# Tuning a minibinder against a fungal DNA repair protein

The starting design was a helical minibinder of 94 residues, modelled with its fourth helix lying against 6-O-methylguanine-DNA methyltransferase from *Geotrichum candidum*.

Target sequence: MVSDEAAQHYQLIYAAVRAVPAGRVTTYGRIAALTGRPRNARQVGYALKHLPRAEATTTTHFSTANVPWWRIIGSGGIVSMREAVADRDRQVEALQAEGVEVNGYKVDMRQYEWVLSQAQEEAVIDRLVSLE

Starting design: MSKKKKKKKEEKELKAILKNGKVLESMKDFIKERSKGDPEAEEIFKDLLASDAAFRFQLRRGIKKAVENGVKEGNAFEFVYNFMLKEKKKDNEQ

This is the structural model for those sequences.
């Protein structure tokens, strides 16, 4: 079902998501761009849907314990039900626990979007490329 | 070990290339000129050229590959161009 190439790209997506700081959000498209495949926003969502649950992992692999999947939202700041991913409301609760205001499933991106300087972006990309 | 020393040399070479602050813009210009008259290549590079982050990712990956293969500076842009084109075609086929 998931090819070796797709699984390797999932690892890259998870690593990119881990770079998003607490109290900040970004979009699926932004993660897709940071991982070199700017048209793959849907694949980012799919990778997060398939993120192993913490209680199911037995190793140092990425899981819901160490990948902050809730920080990734739709463009325009929308906490979306695009997938049957369990839990629009669980995502809202996780964001609120970090002090991110959510009003009617919308986040004010002017306030909460993760904005990187050029140097910060280059550092993130450098790290991601070295993982391959 | 020989492998450890070779890897450190390759990392130093990569850093030296990336310190050239004009590499990104020069590569964008190269791609635009090189892909002229090739509609498949133009379409493939359209999305990369529109996204600075995606372009920086693929450029850095291409340069890393060029350094690993001992590609000389005069041939680096052509090597990176062909590498990016090949990798994007693979991504589209998945």
């Amino acid at each position: 079902m998931v090819s070796d190439e797709a699984a390797q790209h999932y690892q890259l997506i998870y690593a990119a998501v881990r770079a998003v700081p607490a109290g900040r959000v970004t979009t699926y498209g932004r993660i897709a761009a940071l991982t070199g495949r700017p048209r793959n926003a849907r694949q980012v969502g799919y990778a997060l849907k398939h993120l192993p649950r913490a209680e199911a992992t037995t190793t140092t692999h990425f899981s819901t314990a160490n990948v902050p999947w809730w920080r990734i939202i739709g463009s325009g700041g929308i906490v979306s039900m695009r997938e049957a991913v369990a839990d629009r409301d669980r995502q809202v609760e996780a964001l609120q626990a970090e002090g991110v205001e959510v009003n009617g499933y919308k986040v004010d991106m002017r306030q909460y979007e993760w904005v990187l300087s050029q140097a910060q972006e280059e550092a993130v990309i450098d790290r991601l490329v070295s993982l391959e | 070990m020989s492998k450890k020393k070779k890897k450190k040399k390759e990392e130093k070479e990569l850093k030296a290339i990336l310190k050239n602050g004009k590499v990104l813009e020069s590569m964008k210009d190269f791609i635009k000129e090189r892909s002229k008259g090739d509609p498949e290549a133009e379409e493939i590079f359209k999305d990369l050229l529109a996204s600075d982050a995606a372009f920086r990712f693929q450029l850095r990956r291409g340069i890393k590959k060029a350094v690993e293969n001992g590609v000389k500076e005069g041939n680096a842009f052509e090597f990176v161009y062909n590498f990016m084109l090949k990798e994007k075609k693979k991504d589209n086929e998945q």

On that helix, A53, A54 and Q58 met target residues between A33 and P38, where a helix gives way to a loop. Binder F57 reached from this stretch to the target's last helix. The binder's R56, R60 and R61 paired with acidic residues near the target's C-terminus, and its K64 bonded to the backbone there. From other helices, binder D47 and D91 paired with target R39 and R37, respectively.

All structures and binding effects described here came from computation, not experiment. In each round, a script made one change to the current lead, the best design up to that point.

## Round 1: K64Y

Binder K64, which hydrogen-bonded to the backbone of target V129, became tyrosine. The result was a predicted loss, and the change was dropped. Y64 made no lasting contact with the target, probably because a rigid ring could not reach the backbone as flexible lysine had.

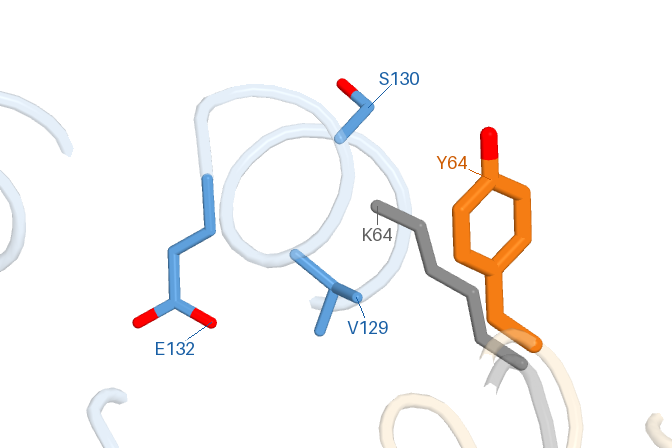
K64Y near target V129, S130 and E132, with the old side chain in gray, the new one in orange and target residues in blue. Here and below, any dashes link polar atoms that lie close in one sampled model; the text counts only contacts that most of the models share.

## Round 2: K64T

The same lysine, with its bond to target V129, was changed to threonine. This too was predicted to weaken binding, so K64 stayed. T64 found no consistent partner and was likely too short to span the gap.

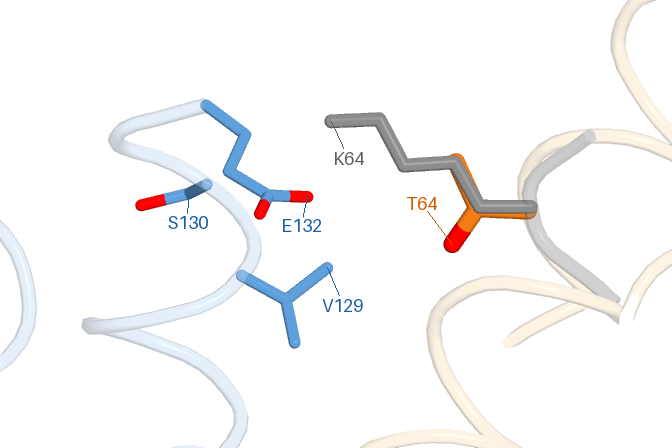
K64T with target V129, S130 and E132.

## Round 3: R60L

Leucine replaced binder R60, which lay against target D126 and V129 and formed a salt bridge with the aspartate. A large predicted loss ruled the change out. The variant could not be placed reliably on the target. Leucine offers a nonpolar surface but no charge, so the missing salt bridge was a plausible cause.

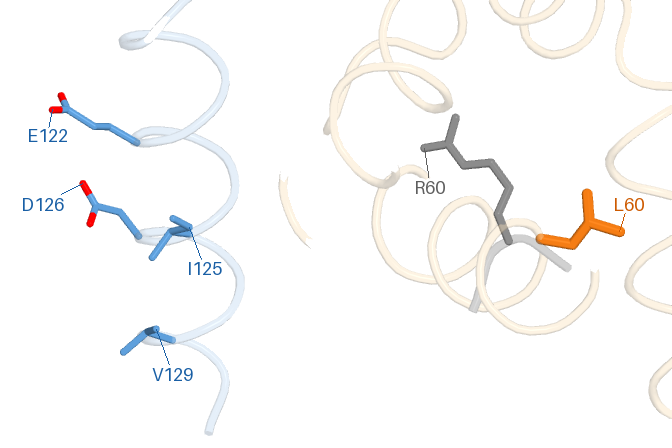
R60L with target E122, I125, D126 and V129.

## Round 4: A54G

Binder A54 nestled among target A33, G36 and P38, sharing a backbone hydrogen bond with A33. Changing it to glycine was predicted to weaken binding sharply, and alanine was retained. No dependable bound arrangement emerged. Glycine removes the methyl group and tends to destabilize helices, and either effect might have disturbed this close fit.

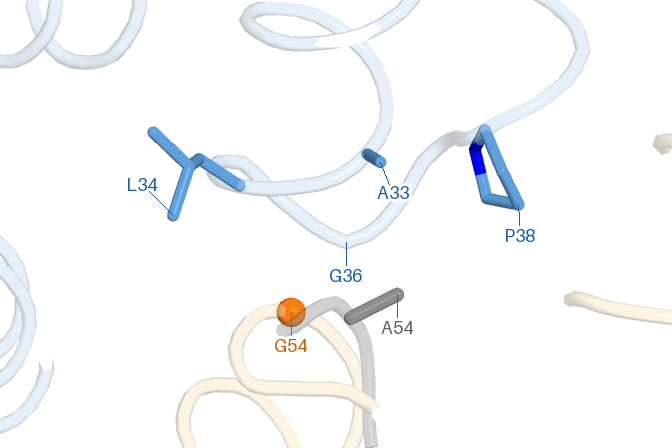
A54G with target A33, L34, G36 and P38.

## Round 5: A53S

Serine replaced binder A53, which touched target A33 and L34. The change brought a predicted gain, and this design became the current lead.

S53 stayed against target A33 and added hydrogen bonds to R30 and E121. Its small hydroxyl apparently engaged polar groups that alanine could not. That seemed to outweigh the loss of its contact with target L34 and of the one between binder F57 and target L128.

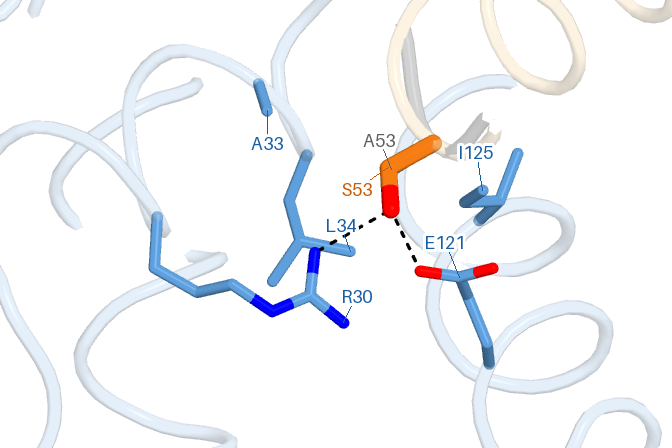
A53S with target R30, A33, L34, E121 and I125.

## Round 6: D47A

Binder D47, on helix 3, rested against target R39 in a salt bridge. Trimming it to alanine gave a large predicted loss, and the aspartate stayed. The binder's position became uncertain, suggesting that this charge pair helped anchor it.

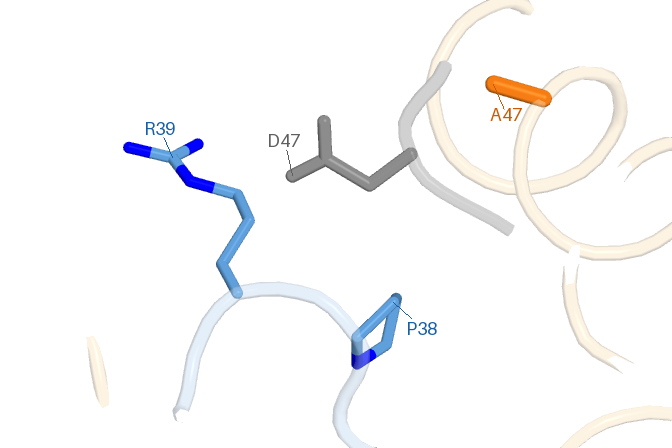
D47A laid onto the earlier design's pose, with target P38 and R39.

## Round 7: R60Y

In the current lead, binder R60 touched target I125 and V129 as well as its salt-bridge partner, D126. Tyrosine in its place was predicted to weaken binding greatly and was discarded. There was no trustworthy model of the complex. A bulky ring and a hydroxyl seemingly could not stand in for a positive charge.

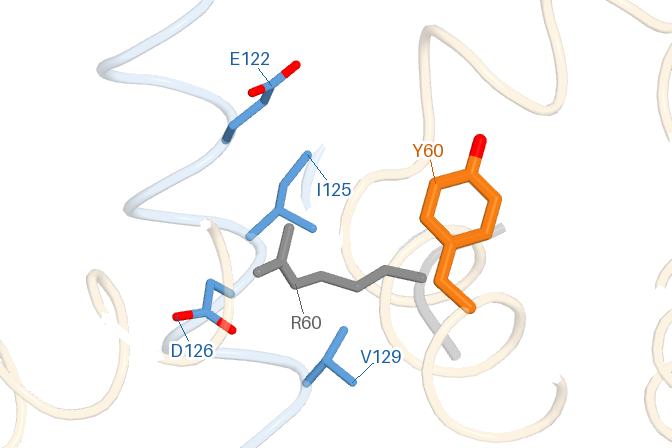
R60Y overlaid on the earlier design's pose, with target E122, I125, D126 and V129.

## Round 8: R60D

Binder R60 next became aspartate, reversing the charge that paired with target D126. The predicted loss was large, so arginine remained.

D60 still touched target V129, but put a negative charge beside D126, probably turning attraction into repulsion. Binder A54 also lost its snug contact with target A33. A new salt bridge from binder K15 to target D126 and a hydrogen bond from binder K64 to the backbone of target E132 did not compensate.

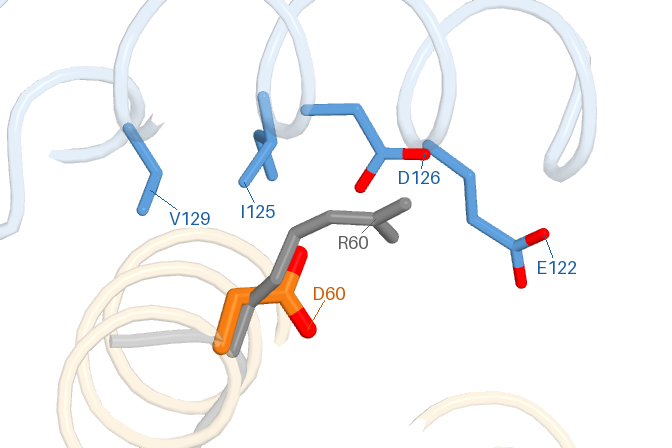
R60D with target E122, I125, D126 and V129.

## Round 9: S53K

Lysine replaced binder S53, which hydrogen-bonded to target R30 and E121 and touched A33. Predicted binding fell steeply, and serine kept its place.

K53 formed a salt bridge with target E121 and touched A33 and L34. Binder R56, F57 and K64 gained nonpolar contacts, while Q58 eased away from target G36. However, the new positive charge sat close to target R30, and that repulsion may have outweighed the additions.

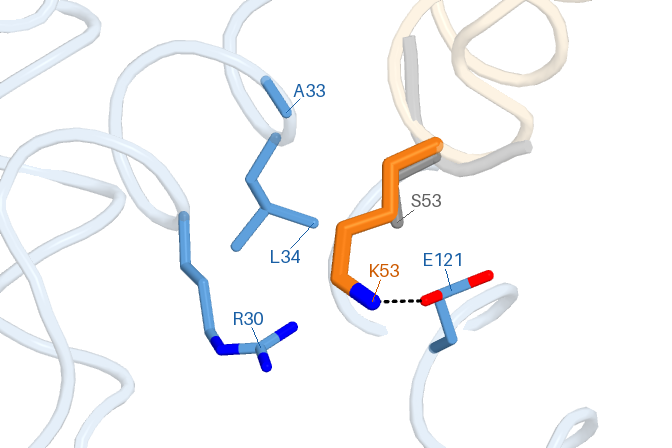
S53K with target R30, A33, L34 and E121.

## Round 10: R56Y

Binder R56, which touched target Q118 and formed salt bridges with E121 and E122, became tyrosine. Predicted binding was about the same, and the current lead stood.

Y56 lay along target E122, I125 and D126, hydrogen-bonding to D126, while binder Q58 no longer pressed against target G36. The ring's new contacts may have roughly repaid the lost salt bridges.

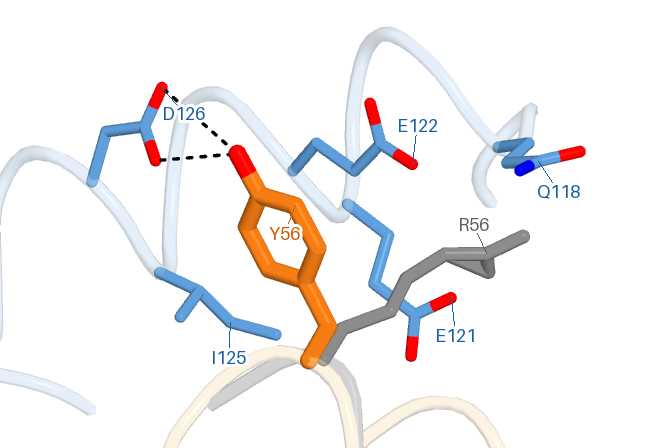
R56Y with target Q118, E121, E122, I125 and D126.

## Round 11: F57K

Binder F57, now sitting among target L12, T35, G36, I125 and V129, was changed to lysine. This produced a large predicted loss and was not kept. The variant had no clear placement on the target. The likely cost was trading an aromatic ring for a charge in a mostly hydrophobic patch.

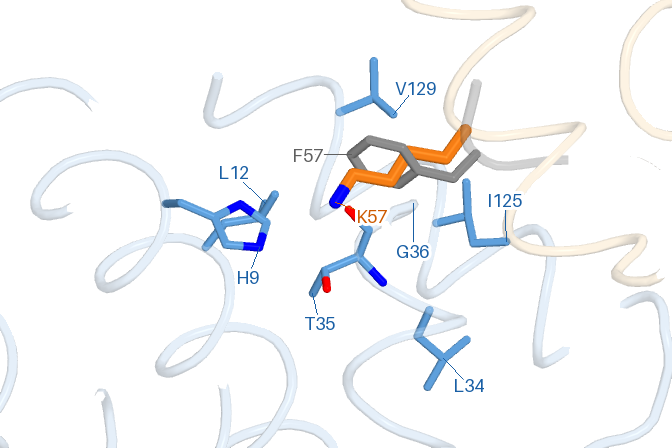
F57K laid onto the earlier design's pose, with target H9, L12, L34, T35, G36, I125 and V129.

## Round 12: D91E

Glutamate replaced binder D91, which leaned on target R37 from helix 5 and formed a salt bridge with it. The change was predicted to strengthen binding, and it joined A53S in the current lead.

E91 kept the same interactions with target R37, and binder K64 gained a hydrogen bond to the backbone of target E132. The extra methylene may have let the charges pair more comfortably, though the contacts at position 91 did not themselves explain the gain.

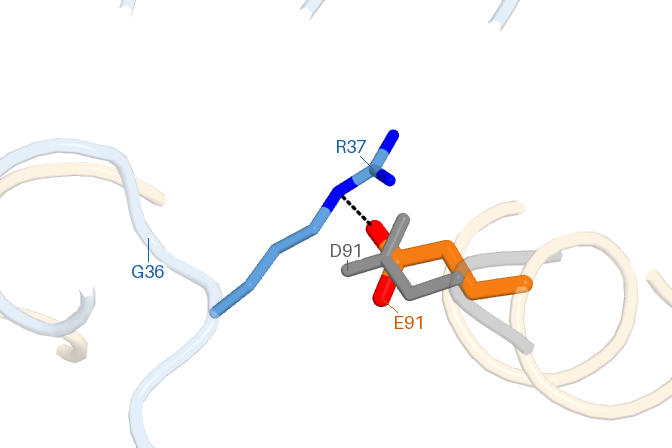
D91E with target G36 and R37.

## Round 13: E11Q

Binder E11, on helix 1, had no persistent contact with the target. Changing it to glutamine left predicted binding essentially unchanged, so E11 stayed. Q11 found no partner either, suggesting that this charge mattered little to the interface.

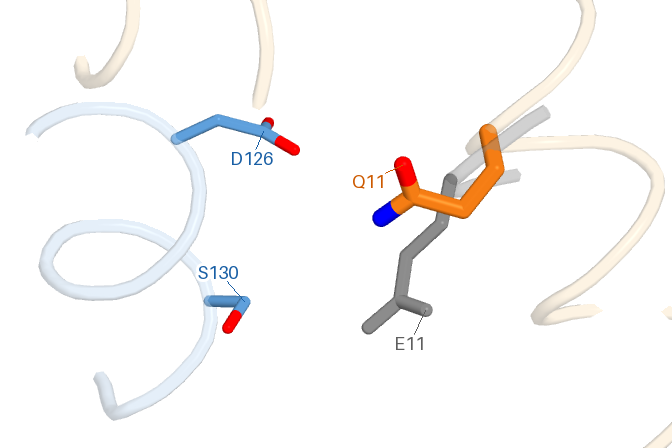
E11Q with target D126 and S130.

## Round 14: D47A

Alanine again replaced binder D47, the salt-bridge partner of target R39, this time with E91 present. Once more it was rejected with a large predicted loss. The complex could not be modelled reliably, so the revised pairing with target R37 apparently could not cover for the missing one at R39.

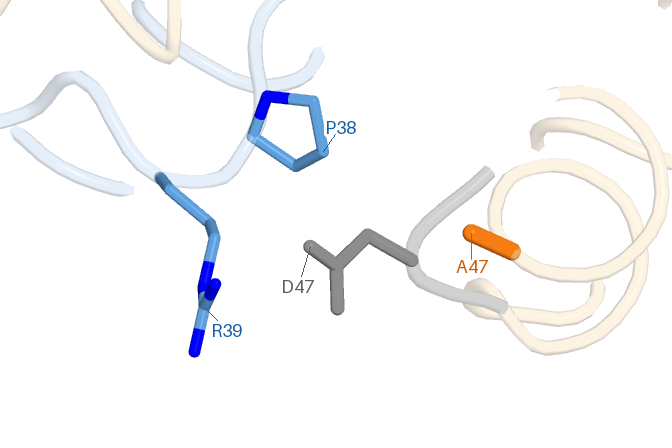
D47A overlaid on the earlier design's pose, with target P38 and R39.

## Round 15: R60Y

Tyrosine was retried at binder R60, which still paired with target D126 and touched I125 and V129. Binding was predicted to be much weaker, and arginine stayed. The binder again lacked a convincing placement. Every replacement here had removed the positive charge, making that the simplest shared explanation.

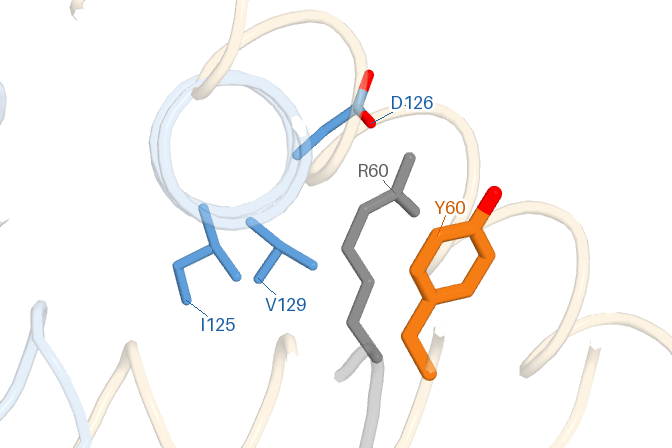
R60Y laid onto the earlier design's pose, with target I125, D126 and V129.

## Round 16: R34K

Binder R34, on helix 2 and without a regular target partner, became lysine. The prediction hardly moved, and the change was set aside. K34 also stayed clear of the target, which probably explained the result, although binder S53 picked up a contact with target L34.

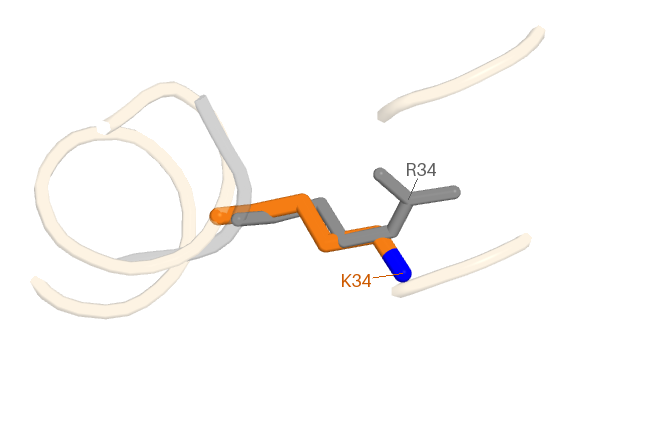
R34K, with no target residue close enough to be drawn.

## Round 17: V23T

Threonine replaced binder V23, another helix 2 residue with no sustained target contact. There was no clear predicted gain or loss, so valine remained. T23 did not engage the target either, and its similar shape presumably made it easy to accommodate.

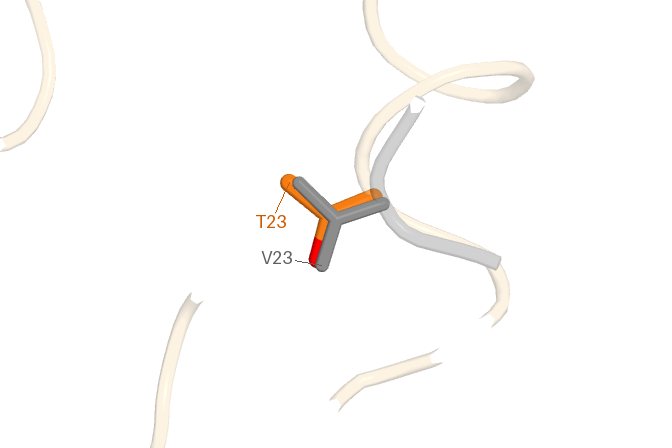
V23T, with no target residue near enough to show.

## The final design

The best design was the one from round 12, carrying A53S and D91E. Together they gave a large predicted gain over the start, and the interface was modelled with confidence.

Final sequence: MSKKKKKKKEEKELKAILKNGKVLESMKDFIKERSKGDPEAEEIFKDLLASDSAFRFQLRRGIKKAVENGVKEGNAFEFVYNFMLKEKKKENEQ

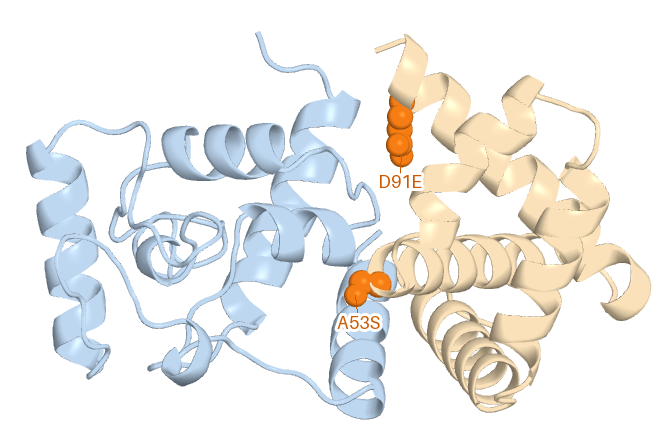
The whole final complex, with the target in pale blue, the binder in pale orange and the side chains changed by A53S and D91E as orange spheres.

## What this target wants from a binder

The predictions favor a helix with small residues where it approaches target A33. At binder position 54, that means alanine over glycine. At 53, it means a serine that can hydrogen-bond to both target R30 and E121, while avoiding lysine's positive charge beside R30. Position 57 does better with hydrophobic phenylalanine against target I125 and V129 than with lysine.

Around that core, the predictions favor complementary charges. Binder position 60 calls for arginine opposite target D126, with leucine, tyrosine and aspartate all to be avoided. The target's loop arginines call for acids: binder D47 for R39, and glutamate in preference to aspartate at 91 for R37. At binder position 64, lysine reaches the target's C-terminal backbone where tyrosine and threonine did not.

There is more freedom at binder position 56, where arginine and tyrosine were predicted to serve about equally through different contacts. Conservative changes at 11, 23 and 34, outside the contact surface, offered no predicted benefit.